# Tuning a minibinder against an archaeal PadR regulator

The target is a PadR family transcriptional regulator from a Candidatus Bathyarchaeota archaeon.

Target sequence: MVKNFVYAFIRGLNKPIILWLLYIKPRSGYELMKEFTKLTGQKLKPGIVYPFLHHLEKGGFTVSKWIEKGKRKIKYYSLTKKGENLLDRIRNFFSMPIKELITDMLAEKGEIN

The site is mostly helical and draws on both ends of the chain, forming a surface of aromatic and aliphatic side chains with charged residues nearby. A helical minibinder of 90 residues is modelled against it.

Starting binder sequence: SLEMFMLRLIEKLIKQDSKFAQKFGAFSLYAFKKYAREDGNKELEEKAEKVMQKVKKEHPELAALLNKYEEEDIDDDDEEVYDDIFNSVQ

Predicted structure:
């Protein structure tokens, strides 16, 4: 029961977590997926990430820049001021940082003893 | 226990002065109770029900949402519900 519920709960936060990760620093969609998995233990699917990044850029919440990495170019996204304001509305409504919320949820297992 | 930690976290979300946190917490409470019932954990289900009745009394707008979720037996695995909650507060 608990693991299934925790997975569903974290999945419901995937968009707030993406915004928070972009607030920390510019990231590619690939880096967002890797960092989400590192933070939550769950796979963030490209079918969630890239449509959301497209929505954010169309709405002016992010800008993107191509950066050359070896023999390929990688698209990096960064929050605009509008994007930071969107994240601030979500964080302020939570009254707690999103990182601490997720860390507290995941650390409860390690604090059983 | 982790179950009680999650129930307390849901309560904290619903107490926030945040429409997103309240709606996300309400759906999470519905899902928590559903998982507890499906797992046969009657003690946990009853604790979740007590929280749900308190929330319905204190938050009439969330009571309507919770009743709708229960009546429609909404799938707690449905990403569309979470997307709707996120989009409703933009």
């Amino acid at each position: 029961m608990v693991k299934n519920f925790v997975y569903a709960f974290i999945r419901g936060l995937n968009k707030p977590i993406i915004l928070w990760l972009l607030y920390i620093k510019p990231r590619s969609g690939y880096e967002l997926m890797k960092e989400f998995t590192k933070l939550t233990g769950q796979k963030l699917k490209p079918g969630i990430v890239y449509p959301f990044l497209h929505h954010l850029e169309k709405g002016g919440f992010t800008v993107s820049k191509w950066i050359e990495k070896g023999k390929r170019k990688i698209k990096y996204y960064s929050l605009t001021k509008k994007g930071e304001n969107l994240l601030d509305r979500i964080r302020n409504f939570f009254s707690m940082p999103i990182k601490e919320l997720i860390t507290d949820m995941l650390a409860e297992k390690g604090e059983i003893n | 226990s982790l179950e009680m930690f999650m129930l307390r976290l849901i309560e904290k979300l619903i107490k926030q002065d945040s429409k997103f946190a309240q709606k996300f917490g309400a759906f999470s409470l519905y899902a928590f109770k559903k998982y507890a019932r499906e797992d046969g954990n009657k003690e946990l289900e009853e604790k979740a029900e007590k929280v749900m009745q308190k929330v319905k009394k204190e938050h009439p707008e969330l009571a309507a949402l919770l009743n709708k979720y229960e009546e429609e037996d909404i799938d707690d695995d449905d990403e569309e519900v979470y997307d709707d909650i996120f989009n409703s507060v933009q």

At the start, binder helices 1 and 2 cover target F5, F9, F93 and F94, while helix 5 lies along target R11, G12 and K15. Every structure and outcome here is computed, with no laboratory measurement behind it. All mutations are in the binder, and each design is built from and compared with the best so far, the incumbent.

## S18W

What happens when a loop serine becomes a bulky tryptophan?

Prediction: The design ranks about the same. S18 touches target F93, and tryptophan extends that reach to R89 and I90. Other contacts come and go, including the loss of binder M6 against target F9. Covering more surface here brings no net advantage, so the starting design remains the incumbent.

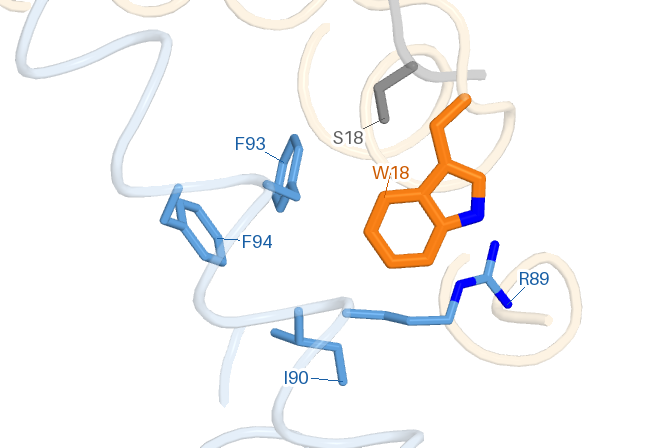
S18W near target R89, I90, F93 and F94, with the old side chain in gray, the new one in orange and target residues in blue. Here and below, any dashes link polar atoms that lie close in one sampled model; a bond that most other predictions lack is treated as absent in the text.

## Q90S

Does it matter if the binder's terminal glutamine shrinks to serine?

Prediction: Binding is expected to be essentially unchanged. Glutamine only grazes target H55 and L86, and serine is just as loosely placed beside L86 and R89. Neither polar side chain seems to contribute much, and the mutation is not kept.

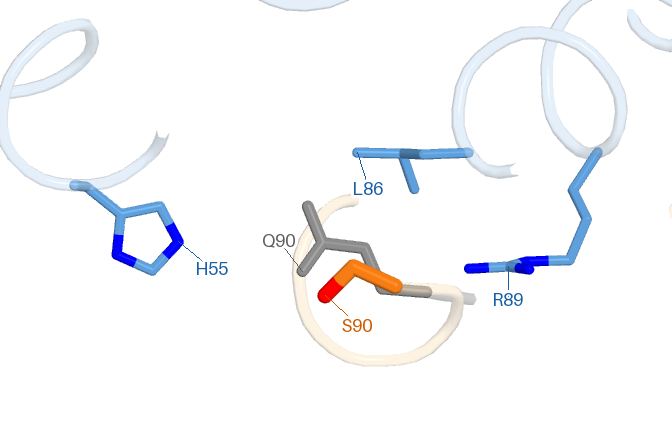
Q90S beside target H55, L86 and R89.

## F20V

How does valine compare with phenylalanine at position 20 in helix 2?

Prediction: F20V is predicted to impair binding. The phenylalanine ring rests against target L13 and P16, whereas the valine design cannot be placed reliably on the target. Its contacts are therefore unknown, but a short, branched side chain plausibly fails to fill the ring's space. F20 stays.

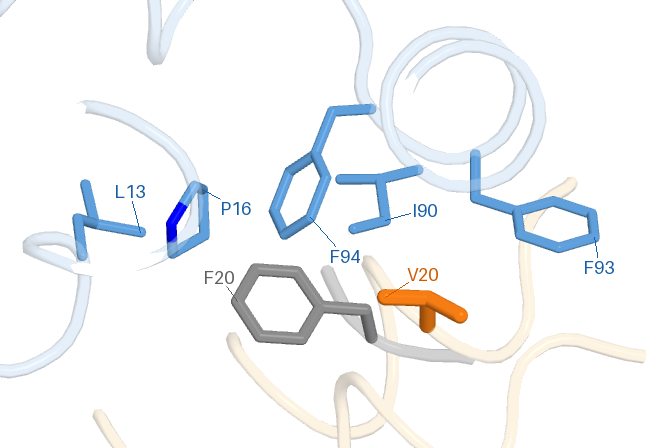
F20V with target L13, P16, I90, F93 and F94.

## F86N

What does asparagine do in place of F86 in helix 5?

Prediction: This design is predicted to bind more weakly. F86 nestles among target K15, P16, L19, F52 and I90, a largely nonpolar pocket. The mutant yields no trustworthy binding arrangement. A small polar amide would probably leave the pocket underfilled while giving up its own contact with water, and it is set aside.

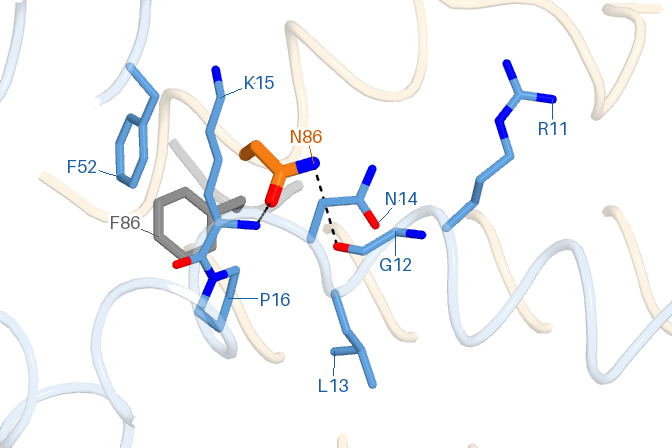
F86N near target G12, K15, P16 and F52.

## Y35F

What follows from removing the hydroxyl of Y35 in helix 2?

Prediction: The ranking holds steady. Either ring lies against target M1, N4 and F5, with some reshuffling of contacts elsewhere. The ring appears to do the work here, with little help from the hydroxyl. The incumbent keeps its tyrosine.

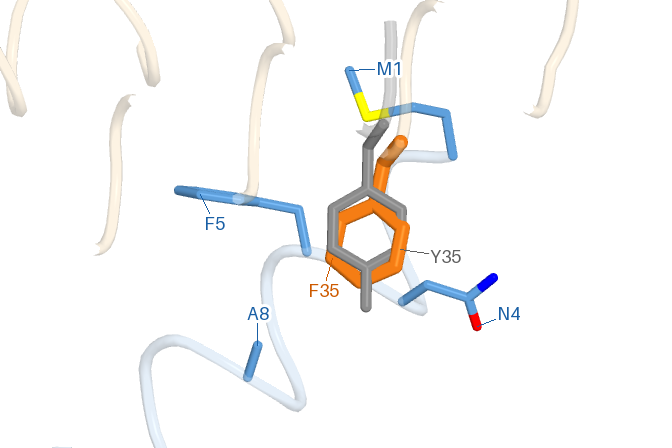
Y35F alongside target M1, N4, F5 and A8.

## L2I

Does the target distinguish leucine from isoleucine at the start of helix 1?

Prediction: The two designs rank about level. Both side chains meet target V2 and E108, and the other contacts are unchanged. These residues share a size and a nonpolar character, and the placement of the branch seems unimportant here. L2 is retained.

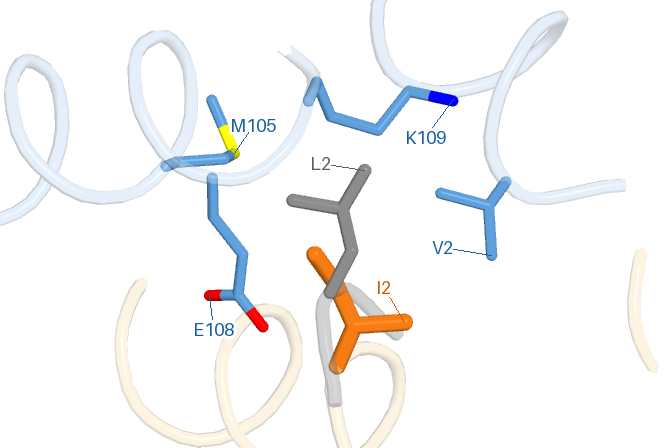
L2I with target V2, M105, E108 and K109.

## S28Q

What if S28, in the middle of helix 2, lengthens to glutamine?

Prediction: S28Q is predicted to improve binding and becomes the incumbent. Both residues touch target F9, so the local contact does not explain the gain.

The differences lie farther away. Binder R8 gains packing against target L101 and a salt bridge to E108, and binder K12 meets target P97. Some packing is lost, including binder L9 against target L101 and binder L13 against target F9. Glutamine may help by letting helix 1 settle differently on the target.

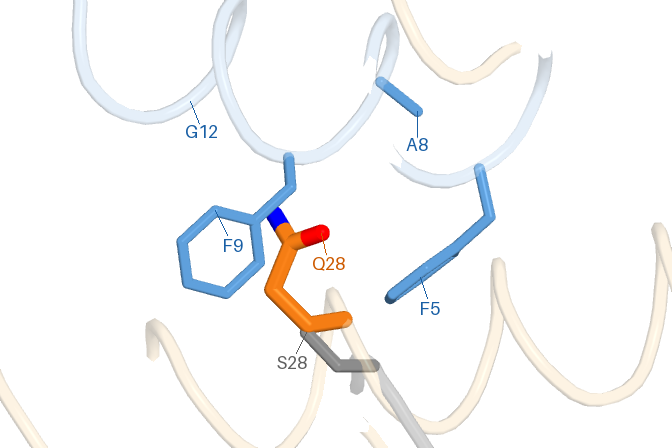
S28Q among target F5, A8, F9 and G12.

## L9V

How does the new incumbent respond when L9 in helix 1 is trimmed to valine?

Prediction: Predicted binding is much the same. In the incumbent, leucine contacts target P97 and I98; valine contacts L101 instead. Binder R8 loses its salt bridge to target E108, while binder M6 and L13 pick up nonpolar contacts. These shifts may offset each other, and L9 stays.

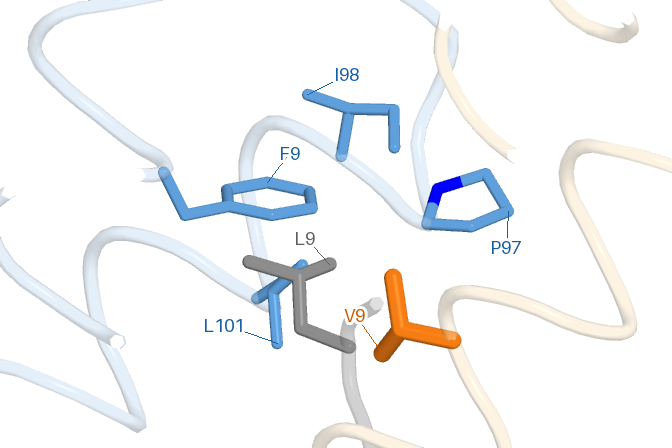
L9V near target F9, P97, I98 and L101.

## F24M

What is the effect of exchanging F24 in helix 2 for methionine?

Prediction: The design ranks far lower and is dropped. F24 sits among target F9, G12, L13 and F94, and with methionine there is no dependable model of the complex. Because glycine has no side chain, target G12 leaves room for a flat ring to approach the helix closely. Methionine is also hydrophobic, so the loss suggests that the ring's shape and rigidity matter.

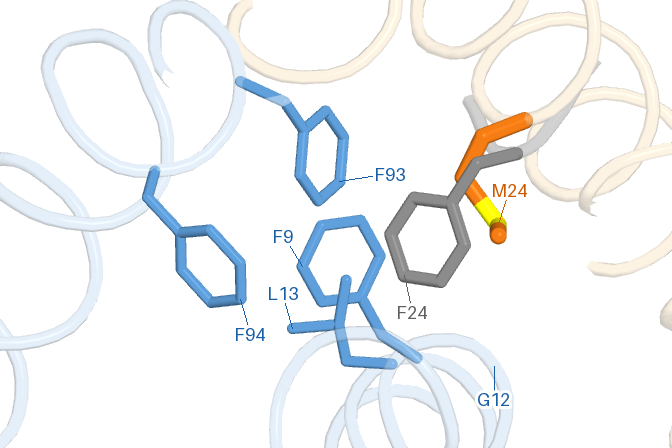
F24M with target F9, G12, L13, F93 and F94.

## F20Y

What does adding a hydroxyl to the ring of F20 do?

Prediction: The tyrosine design is predicted to bind more tightly. In the incumbent, this helix 2 ring lies against target I90, F93 and F94, and tyrosine keeps those partners. No new hydrogen bond to the target appears, leaving the gain unexplained. Taken with F20V, the result suggests a preference for an aromatic ring. F20Y is carried forward alongside S28Q.

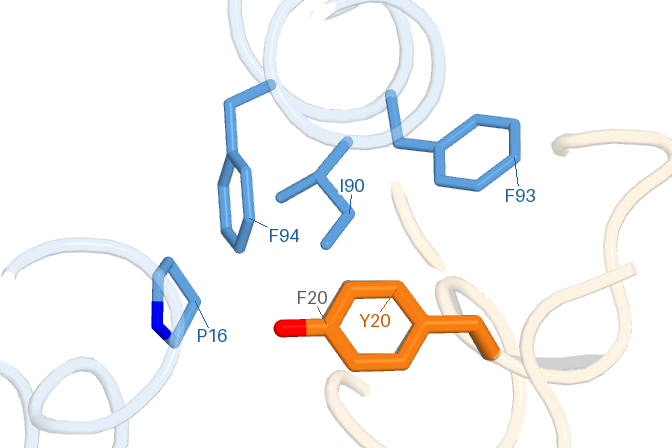
F20Y beside target P16, I90, F93 and F94.

## F32Y and F86Y

How do tyrosines fare at both F32 in helix 2 and F86 in helix 5?

Prediction: Together they leave the ranking about where it was. Binder Y32 still touches target F5. Binder Y86 keeps target K15 and F52, trades L19 and I90 for H55 and L86, and forms a hydrogen bond to H55. The new bond may merely compensate for lost packing, though the two mutations cannot be judged separately. Neither is kept.

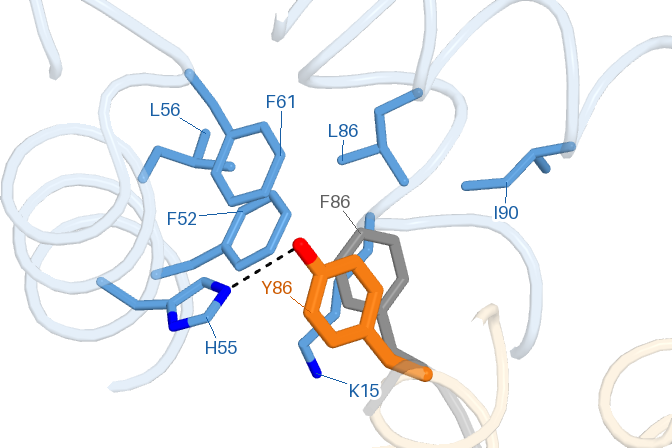
F86Y among target K15, F52, H55, L86 and I90.

## A21R

What happens when the small A21 in helix 2 becomes arginine?

Prediction: The mutation is predicted to impair binding. Alanine only brushes target F93, while arginine presses against N92 and F93. Meanwhile, binder R8, L9 and K12 lose contact with target L101, I98 and P97, respectively, and helix 1 gains contacts with target F9. A long, charged side chain may disturb how the binder sits on this mostly nonpolar surface. Alanine remains.

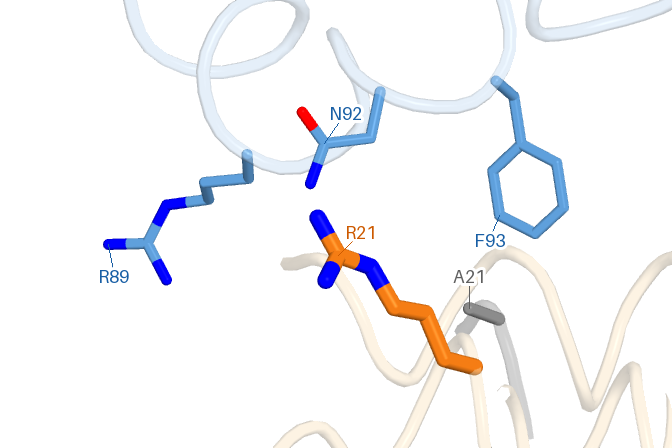
A21R next to target R89, N92 and F93.

## F32V and D77T

What comes of pairing valine at position 32 in helix 2 with threonine at loop position 77?

Prediction: The pair ranks on a par with the incumbent. Binder residue 32 still meets target F5, and residue 77 still meets target R11. Around target F5, binder I10 and A31 lose contact while binder E3 gains it. In this combination, neither the ring nor the negative charge looks essential. The incumbent stands.

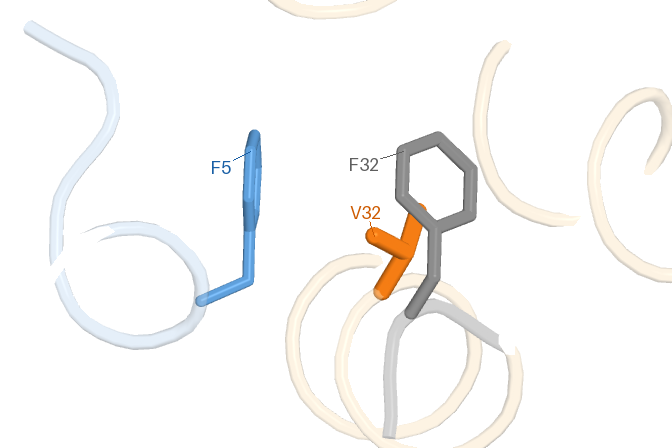
F32V beside target F5.

## Q28F

How does phenylalanine compare with the glutamine now at position 28?

Prediction: It ranks lower. Glutamine contacts target F9, while the ring spreads across F5, A8, F9 and G12. However, binder F5 loses target L101 and M105, and binder R8 also loses L101. The bulkier residue may win local packing at the expense of helix 1's fit, and Q28 is retained.

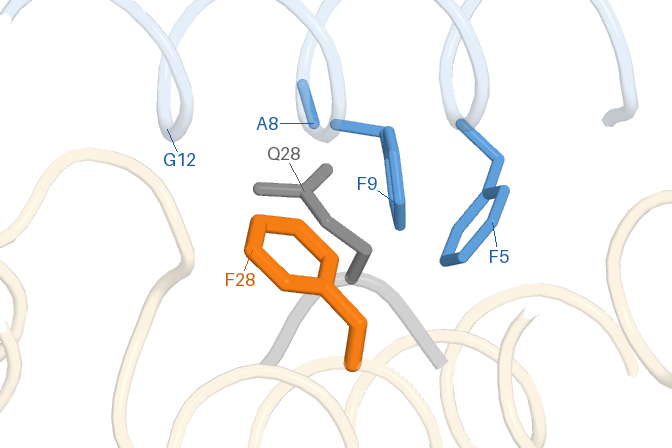
Q28F with target F5, A8, F9 and G12.

## Q28D

And what about aspartate at the same position?

Prediction: Q28D is predicted to bind more weakly. Aspartate touches target F5 as well as F9, placing a negative charge against aromatic rings, which is probably costly. Binder R8 also loses target L101 and its salt bridge to E108. Glutamine stays, perhaps because it offers more reach than serine without phenylalanine's bulk or aspartate's charge.

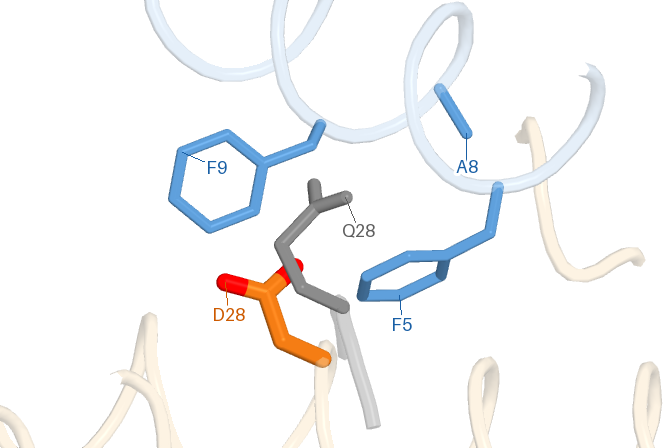
Q28D near target F5, A8 and F9.

## Q90L

What changes when the binder ends in leucine instead of glutamine?

Prediction: The design ranks higher and takes over as the incumbent. Q90 makes a backbone hydrogen bond to target R89, whereas leucine lies against target F61 and L86. Elsewhere, binder Q16 gains a hydrogen bond to the backbone of target F93, and binder Y82 meets target R11. Since serine made no difference earlier, the likely benefit is a nonpolar side chain covering a nonpolar patch.

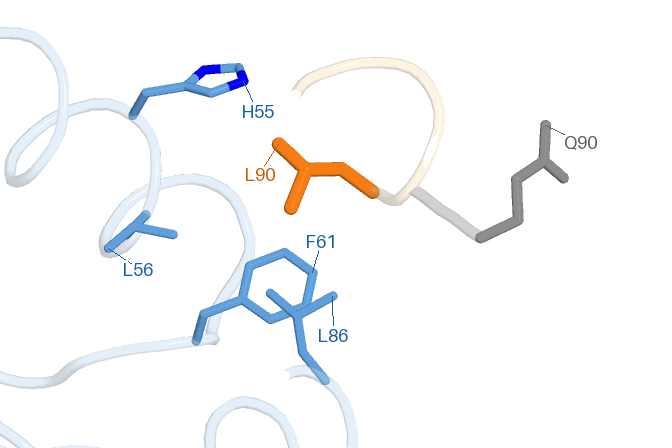
Q90L, with the old binder overlaid on the new pose, near target H55, L56, F61 and L86.

## I10L and A31L

What do leucines at position 10 in helix 1 and position 31 in helix 2 do together?

Prediction: The pair is predicted to improve binding, and both are carried forward. Binder L10 settles against target F5, which isoleucine only skimmed. Position 31 goes the other way: alanine rested on target F5, while leucine only lightly touches F5 and A8. Farther off, target R11 gains a salt bridge with binder E79 and a backbone hydrogen bond with binder D76. Neither mutation is tested alone, so the credit belongs to the pair.

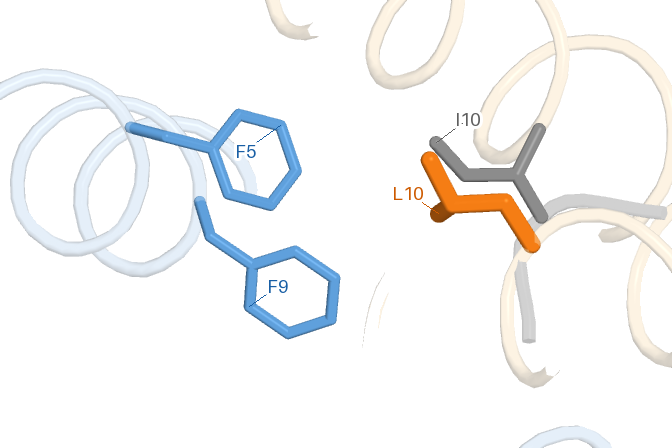
I10L beside target F5 and F9.

## F5V

How does the design respond when the binder's own F5, in helix 1, becomes valine?

Prediction: The ranking is essentially unchanged. The ring contacts target L101 and M105, while valine keeps only M105; elsewhere, binder Y35 picks up target A8. This position apparently tolerates a smaller nonpolar residue, but the mutation brings no gain and is not adopted.

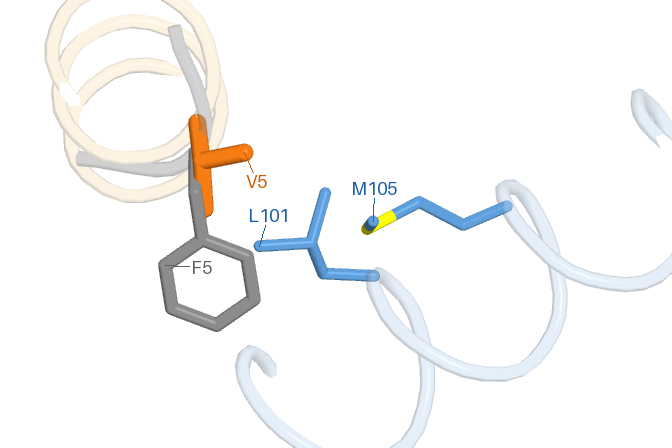
F5V with target L101 and M105.

## The resulting design

The best design overall carries I10L, F20Y, S28Q, A31L and Q90L. It ranks far higher than the start, and its interface is predicted with confidence.

Final binder sequence: SLEMFMLRLLEKLIKQDSKYAQKFGAFQLYLFKKYAREDGNKELEEKAEKVMQKVKKEHPELAALLNKYEEEDIDDDDEEVYDDIFNSVL

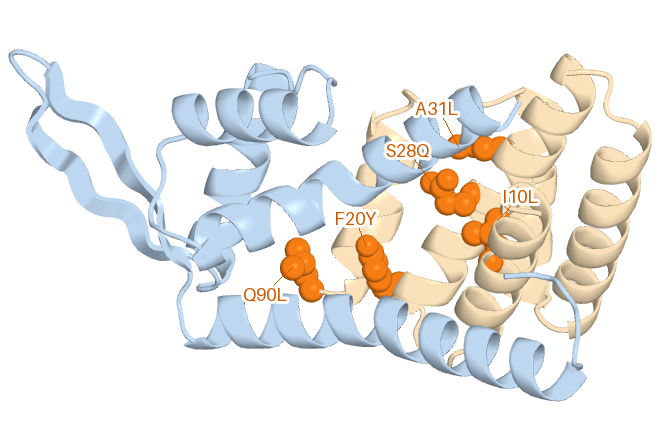
The whole final complex, with the target in pale blue, the binder in pale orange and side chains that differ from the start as orange spheres.

## What this target wants from a binder

The predictions favor aromatic anchors at binder positions 20, 24 and 86. F24 covers target F9, G12, L13 and F94; tyrosine is the preferred residue tried at 20, against target I90, F93 and F94; and F86 fills the pocket around target P16, L19 and F52.

Around these anchors, they favor glutamine at binder position 28, a small alanine at 21, leucine at 90 against target F61 and L86, and leucines at 10 and 31 as a pair. Modelled salt bridges join binder R8, K12, E79 and D83 to target E108, D104, R11 and K15, respectively, although no mutation tests them directly. Binder positions 2, 5, 9, 18, 32, 35 and 77 tolerate the substitutions tried.

The changes to avoid, by these predictions, are removing an anchor's ring, putting charge at 21 or 28, and placing a bulky ring at 28. Extra local contact is not enough by itself, so each side chain is best judged by how the whole binder sits with it in place.